# Antibody Fv variants against the archaeal DNA/RNA-binding protein Alba

Target sequence: MSEESHVLIGKKPVMKYVSACMASFNAGSKRVVLKARGKAISRAVDAAELLRRVFMKDVEVEKIEIGTEEVERQNGIKLNISTMEISLIKK

Starting design: VH: QVQLVQSGAEVKKPGASVKVSCKASGYTFGVYLFHWVRQAPGQGLEWMGYIIMKGTYPKYNEKFKGKATMTSDTSASTAYMELSSLRSDDTAVYYCAREDVTDEDDSEYWGQGTTVTVSS VL: DIVMTQSPSTLSASVGDRVTITCKASQSVDINLAWYQQKPGKAPKLLISDFDDLQSGVPSRFSGSGSGTEFTLTISSLQPDDFATYFCQQSDNTPETFGQGTKLEIK

In silico complex, binder last:
């Protein structure tokens, strides 16, 4: 069974994102994609590394994709923000 | 719009057990933490732990290990907490609260609370 | 366990007053500090997450500030609806812990 889950990384403690990844894999997902923008990118890397090194050593990084996204503030001003997607899979 | 609806008030004798339910209605995609928080009469709030709706291990406040058992039914969008070997000092209002971990929205929803009264 | 200490325990104030409530953590909780409002017989209501992020629908007279171990909730101009008990909560480490509460009473 192949199922992909997504985790949007925000401002929460890293361990809550790690827990979400573990829950998704334990529920049968084959792939979990961490999605992050701007300052959340470092937290996404922290979550992926903590997950695979400490909690689920049978998980590996499948790919890392970087990009740029145009976002619009409430005042109509448009800004560019860095993005990252980290795809995690079970071996 | 998400609503958390908890089961009704319970009156129990010491030594009994009780199971409180917390059903989420509305949109429920994502990975959620269902927290349980108690409030004894006239007292503050005390975090008991959480369970992830997708059926992983619950995380307990050490104080409540052995007293509380948290489970969930993902197909029913319902979290449960069972309290065993009830004592009079387990009398409290028990709240559930849902935290979304997998979405950028930092929304948090609370149930109305379930009053559990333990009296001889 | 991280101990959250609120001050004052009780605060008497009048409509229109500026009030502040302080929450001290026994160790750094980074930005993972929330403020709740609770009225008798009701569930707590989240006002502020991540120490300074005002929740949708919460009046702008509420604001949060602070750093690592010391945080402040401010109500810039007290309204009748604001008389309630206020709690801080850290979610940086388990067990997540609440302060003892601050009861805000009408003077």
């Amino acid at each position: 069974m192949s199922e992909e889950s997504h985790v949007l990384i925000g401002k929460k403690p890293v361990m809550k994102y790690v827990s979400a990844c573990m829950a998704s894999f334990n529920a049968g997902s084959k792939r979990v994609v961490l999605k992050a923008r701007g300052k959340a990118i470092s937290r996404a890397v922290d979550a992926a590394e903590l997950l695979r090194r400490v909690f689920m050593k049978d998980v590996e990084v499948e790919k890392i994709e970087i990009g740029t996204e145009e976002v619009e503030r409430q005042n109509g001003i448009k800004l560019n923000i860095s993005t990252m997607e980290i795809s995690l899979i079970k071996k | 719009q998400v609503q958390l609806v908890q089961s009704g008030a319970e009156v129990k004798k010491p030594g009994a057990s009780v199971k409180v339910s917390c059903k989420a209605s509305g949109y429920t995609f994502g990975v959620y933490l269902f927290h349980w928080v108690r409030q004894a009469p006239g007292q503050g709030l005390e975090w008991m732990g959480y369970i992830i709706m997708k059926g992983t291990y619950p995380k307990y406040n050490e104080k409540f290990k052995g007293k509380a058992t948290m489970t969930s039914d993902t197909s029913a969008s319902t979290a449960y907490m069972e309290l065993s070997s009830l004592r009079s000092d387990d009398t409290a209002v028990y709240y559930c609260a849902r935290e979304d971990v997998t979405d950028e929205d930092d929304s948090e929803y609370w149930g109305q609370g379930t009053t559990v009264t333990v009296s001889s | 366990d991280i101990v959250m200490t609120q001050s004052p325990s009780t605060l008497s104030a009048s409509v229109g007053d500026r009030v502040t409530i302080t929450c001290k953590a026994s160790q750094s909780v980074d930005i993972n500090l929330a403020w709740y409002q609770q009225k008798p017989g009701k569930a707590p209501k989240l006002l502020i997450s991540d120490f300074d992020d005002l929740q949708s629908g919460v009046p702008s007279r509420f604001s949060g500030s602070g750093s690592g171990t010391e945080f402040t909730l401010t109500i810039s101009s007290l309204q009748p609806d604001d008389f309630a008990t206020y709690f801080c909560q850290q979610s940086d480490n388990t067990p997540e812990t609440f302060g003892q509460g601050t009861k805000l009473e009408i003077k």

The site on Alba comprised a helical face from Lys16 to Ala27, a strand from His6 to Leu8, and the loop between them, carrying Lys11, Lys12 and Pro13. Binder residues are prefixed H: (heavy chain) or L: (light chain), and target residues have no prefix. Numbering is sequential along each chain.

All structures and binding effects came from computation, not experiment. Each design was built on and compared with the reference, the best design up to that point.

## 1. H:D103F + L:E96Q

H:Asp103 in CDR-H3 only grazed Leu8, while L:Glu96 in CDR-L3 formed a salt bridge with Lys16. The design was predicted to bind far worse than the start, and no reliable pose emerged. Loss of the charge facing Lys16 was a plausible cause, but the changes were not tested separately.

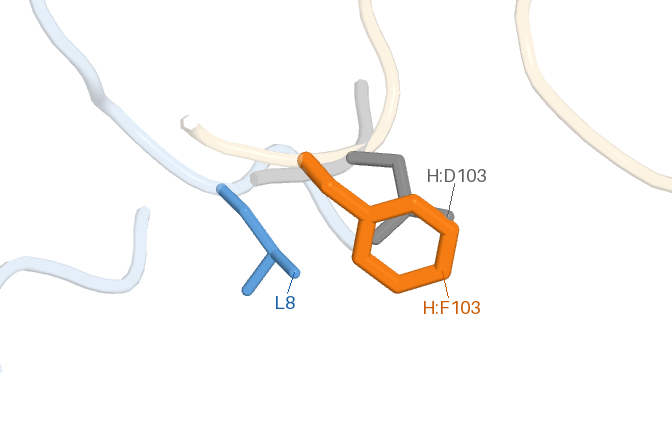
H:D103F near Leu8, laid onto the earlier design's pose, with the old side chain gray, the new one orange and the target blue. In every panel, a dashed line is a polar contact in that particular model; the description keeps to bonds found in a majority of the models.

## 2. H:T102N

H:Thr102 in CDR-H3 rested against Val7 on the target strand. With asparagine there, the design was predicted to bind better and became the reference. H:Asn102 hydrogen-bonded to the backbone of His6 and Leu8 and lay against Leu8, while H:Glu104 lost its packing with that residue. An amide can both donate and accept hydrogen bonds, which probably suited the exposed strand backbone.

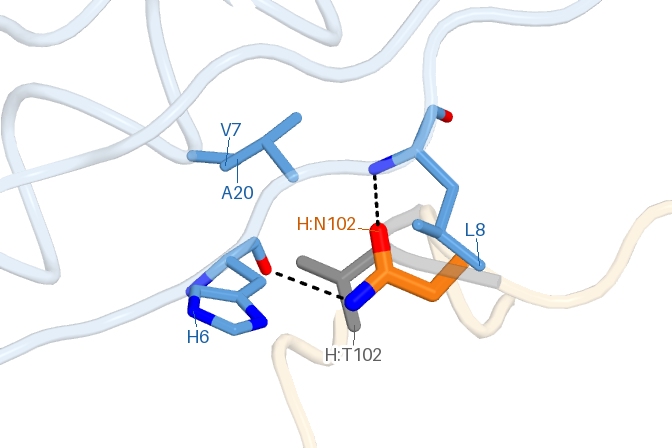
H:T102N with target His6, Val7, Leu8 and Ala20.

## 3. L:N32W

L:Asn32 in CDR-L1 sat against Pro13. The tryptophan variant was predicted to bind worse and was dropped. Yet the new residue touched Lys11, Lys12 and Pro13 and hydrogen-bonded to the Lys11 backbone, and H:Lys54 gained contacts with Ser5 and Ser24. These added contacts did not explain the decline.

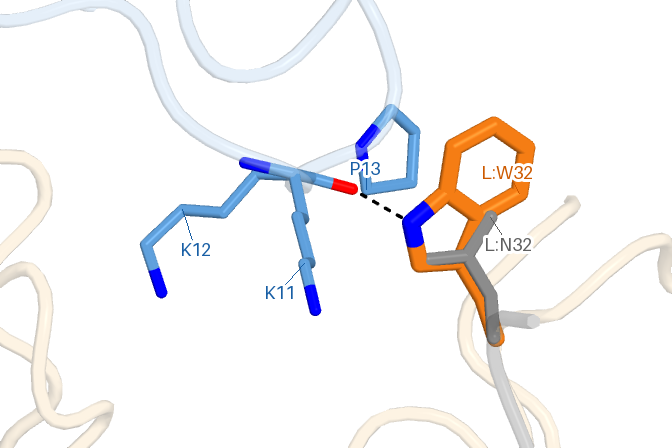
L:N32W beside target Lys11, Lys12 and Pro13.

## 4. L:I31E + L:E96V

L:Ile31 in CDR-L1 leaned on Lys11, and L:Glu96 paired with Lys16. Predicted binding was far worse, and the complex could not be modelled with confidence. As in design 1, the acid facing Lys16 was gone, which suggested a shared cause, although L:I31E may also have contributed.

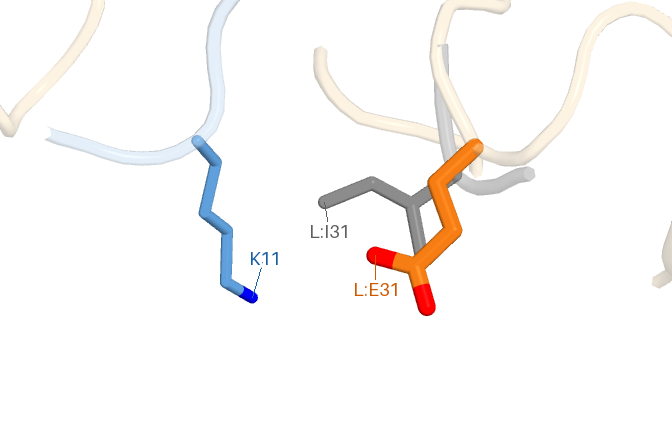
L:I31E next to target Lys11.

## 5. H:E99D

H:Glu99 in CDR-H3 formed salt bridges with Lys12 and Lys16 and also packed against Lys16. Shortening it to aspartate gave a design predicted to bind far worse, with no dependable pose. Since the charge was unchanged, the carboxylate probably needed glutamate's extra methylene to reach the lysines.

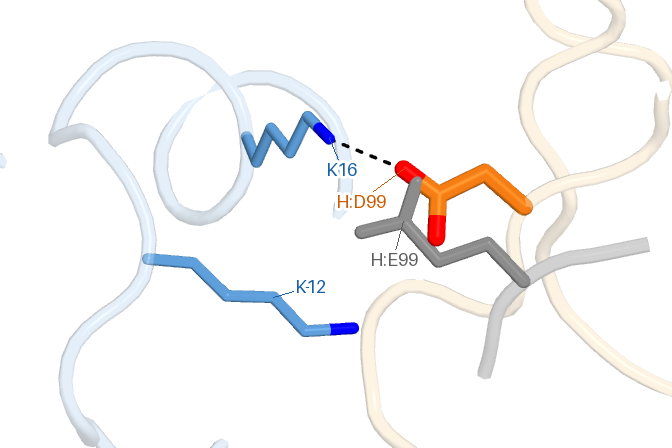
H:E99D with target Lys12 and Lys16.

## 6. H:V101Y

In the reference, H:Val101 of CDR-H3 nestled against Tyr17 and Ala20 on the helix. The tyrosine design was predicted to bind far worse. It could not be placed reliably on the target, most likely because a space that fitted valine had no room for a phenol ring.

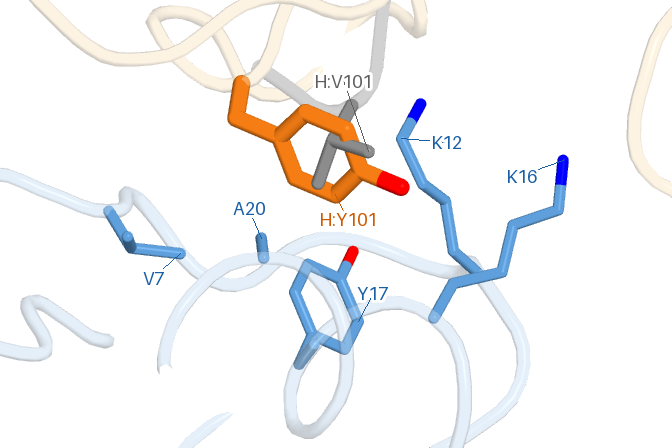
H:V101Y among target Val7, Lys12, Lys16, Tyr17 and Ala20.

## 7. H:T56L

H:Thr56 in CDR-H2 lay against Asn26, toward the end of the helix. Leucine left predicted binding about the same, so the reference stood. The new side chain touched the same residue, suggesting that neither threonine's hydroxyl nor extra nonpolar surface mattered much here.

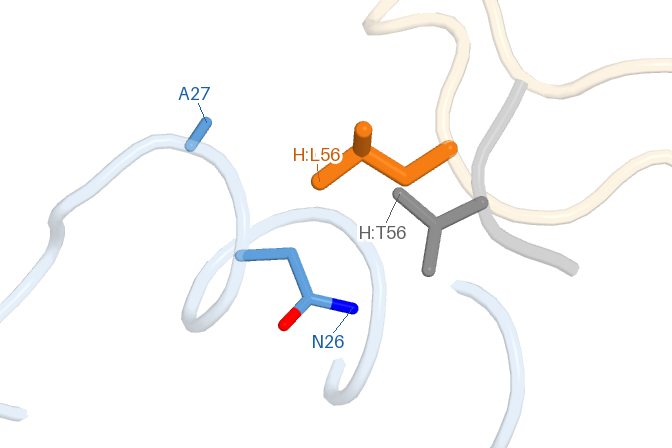
H:T56L near target Asn26 and Ala27.

## 8. H:Y57D

H:Tyr57, also in CDR-H2, contacted Met22. The aspartate design was predicted to bind about as well as the reference and was not kept. H:Asp57 had no stable contact with the target, and H:Val101 lost touch with Ala20. Both contacts therefore seemed dispensable.

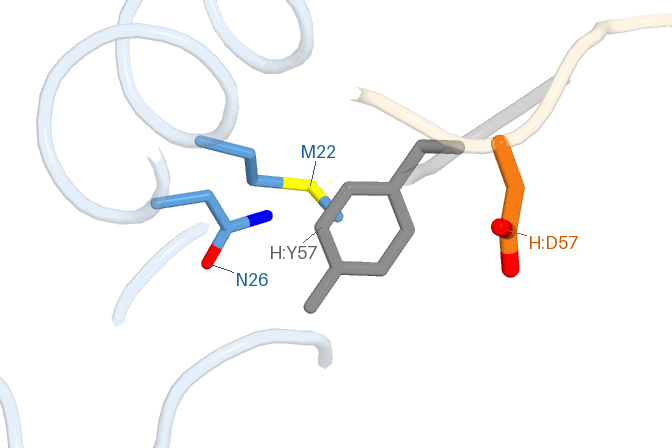
H:Y57D with target Met22 and Asn26.

## 9. L:S91L

L:Ser91 in CDR-L3 made only glancing contact with Pro13 and Lys16. The prediction hardly moved with leucine, and serine was retained. Leucine brushed the same residues just as lightly, so its added bulk apparently found no useful surface.

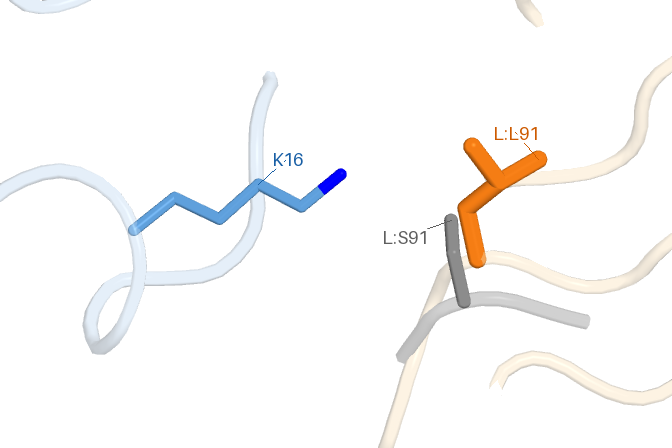
L:S91L beside target Lys16.

## 10. L:E96S

L:Glu96, the light chain's salt-bridge partner for Lys16, was now changed alone. The design was predicted to bind far worse and yielded no trustworthy pose. This isolated the position and implied that its negative charge was needed. Losing that charge could also have accounted for designs 1 and 4, leaving the effects of H:D103F and L:I31E unknown.

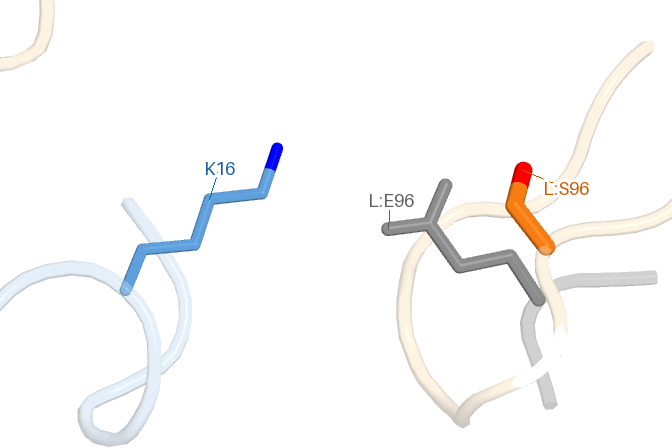
L:E96S with target Lys16.

## 11. H:H35A

H:His35 in CDR-H1 scarcely reached Lys16. Trimming it to alanine made little difference to predicted binding, and the reference was unchanged. Alanine made no lasting target contact, and H:Glu99 lost its packing against Lys16 but kept its salt bridges. The charge pairing was probably the more important part of that interaction.

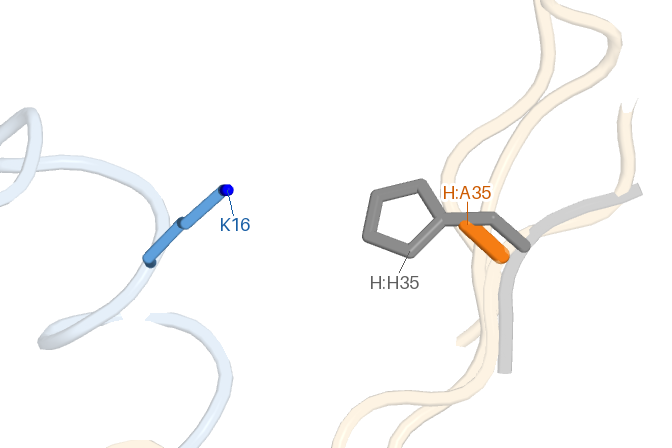
H:H35A near target Lys16.

## 12. L:D92E

L:Asp92 in CDR-L3 just brushed Pro13. With glutamate, the design was predicted to bind about equally well and was set aside. The longer acid still only skimmed the proline, whose ring offers a carboxylate no partner. Elsewhere, H:Tyr57 gained contact with Asn26, to no evident benefit.

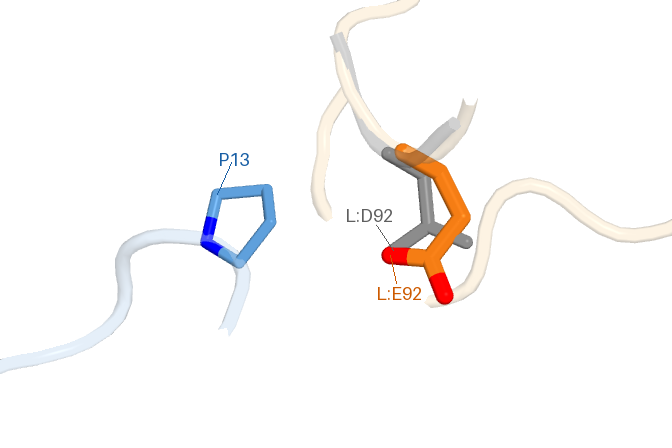
L:D92E beside target Pro13.

## 13. H:I52F

H:Ile52 in CDR-H2 covered Ser19 and Ala23 on the helix. The phenylalanine design was predicted to bind better and became the reference, carrying H:T102N with it. The ring kept those contacts and extended to Ala20, which H:Val31 and H:Val101 no longer packed against, while H:Asn102 gained contact with Val7. The small side chains on this part of the helix probably left a shallow surface well suited to a flat ring.

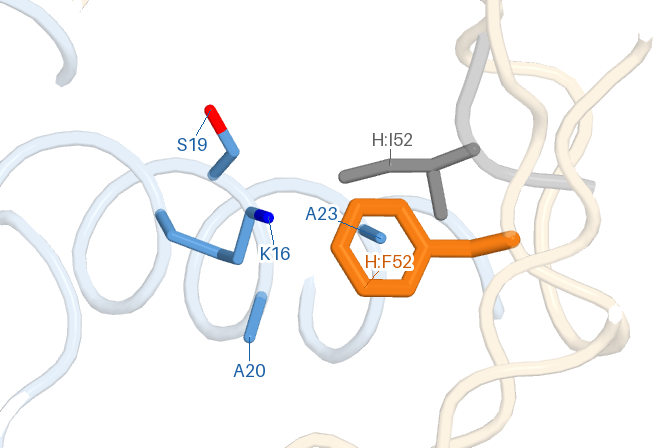
H:I52F with target Lys16, Ser19, Ala20 and Ala23.

## 14. H:N102W

H:Asn102 hydrogen-bonded to the backbone of His6 and Leu8 and lay along Val7 and Leu8. With tryptophan in its place, the design was predicted to bind far worse. The indole only grazed these residues, the hydrogen bonds disappeared, and H:Leu33 lost its packing against Lys16. Together with design 2, this suggested that the strand rewarded a well-placed amide more than bulk.

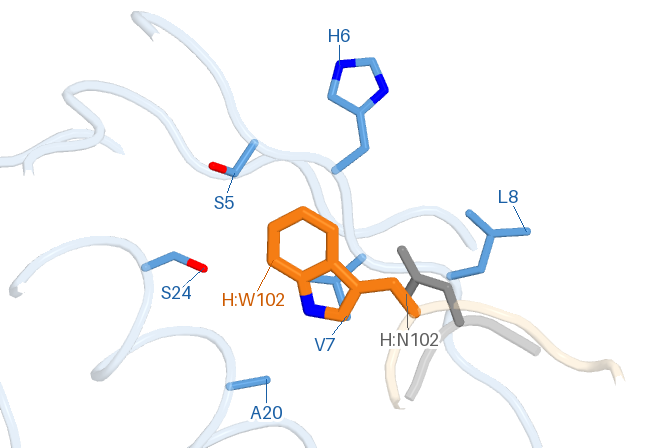
H:N102W with target Ser5 to Leu8, Ala20 and Ser24.

## 15. L:D53T

L:Asp53 in CDR-L2 formed a salt bridge with Lys11. Predicted binding stayed roughly level, and the change was not carried forward. Threonine held no consistent contact with the target, so the bridge appeared to add little. It may have been more exposed to water than those at Lys16, which would weaken the attraction.

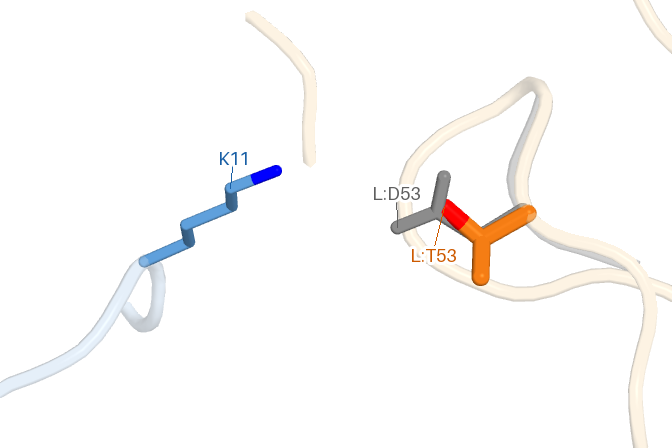
L:D53T next to target Lys11.

## 16. H:T56Y + L:D92L

In this reference, H:Thr56 touched Asn26 only lightly, as L:Asp92 did Pro13. The design was predicted to bind better and became the reference. H:Tyr56 made no persistent target contact, whereas L:Leu92 settled against Pro13. New hydrogen bonds joined the H:Gly55 backbone to Asn26 and L:Asn32 to the Lys11 backbone. Leucine plausibly matched the nonpolar proline ring better than either acid had, and tyrosine may have shifted CDR-H2, but neither change could be credited alone.

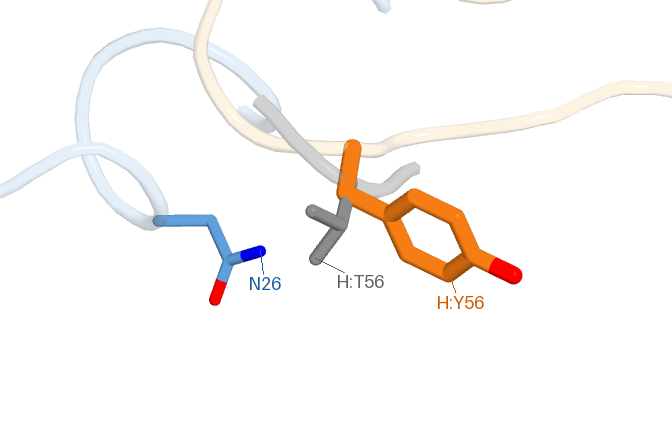
H:T56Y near target Asn26.

## Final design and target preferences

Design 16 was the best overall. It carried H:I52F + H:T56Y + H:T102N + L:D92L and was predicted to bind far better than the start, with a confidently modelled interface.

Final sequence: VH: QVQLVQSGAEVKKPGASVKVSCKASGYTFGVYLFHWVRQAPGQGLEWMGYIFMKGYYPKYNEKFKGKATMTSDTSASTAYMELSSLRSDDTAVYYCAREDVNDEDDSEYWGQGTTVTVSS VL: DIVMTQSPSTLSASVGDRVTITCKASQSVDINLAWYQQKPGKAPKLLISDFDDLQSGVPSRFSGSGSGTEFTLTISSLQPDDFATYFCQQSLNTPETFGQGTKLEIK

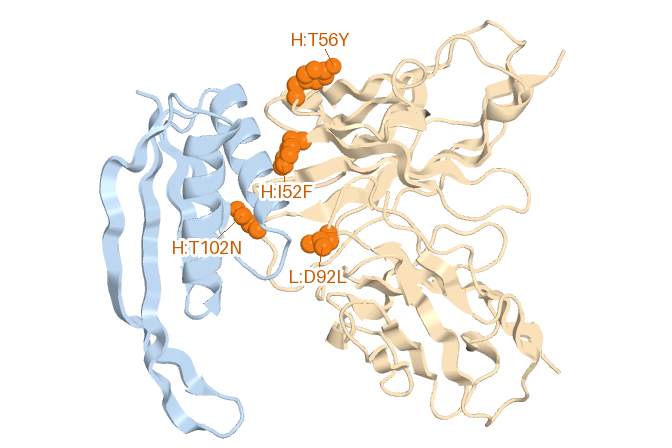
The final complex, with the target pale blue, the binder pale orange and side chains that differ from the start as orange spheres.

The predictions favored glutamates at H:99 and L:96, both paired with Lys16 and the former also with Lys12. Around this charged center, they favored asparagine at H:102 to hydrogen-bond to the strand backbone, a compact valine at H:101 against Tyr17, and phenylalanine at H:52 across Ser19, Ala20 and Ala23. Leucine at L:92 against Pro13 was favored in combination with tyrosine at H:56. Positions H:35, H:57, L:53 and L:91 tolerated the changes tried.

The changes to avoid, by these predictions, were shortening H:Glu99, removing the charge of L:Glu96, and placing large aromatics at H:101, H:102 or L:32.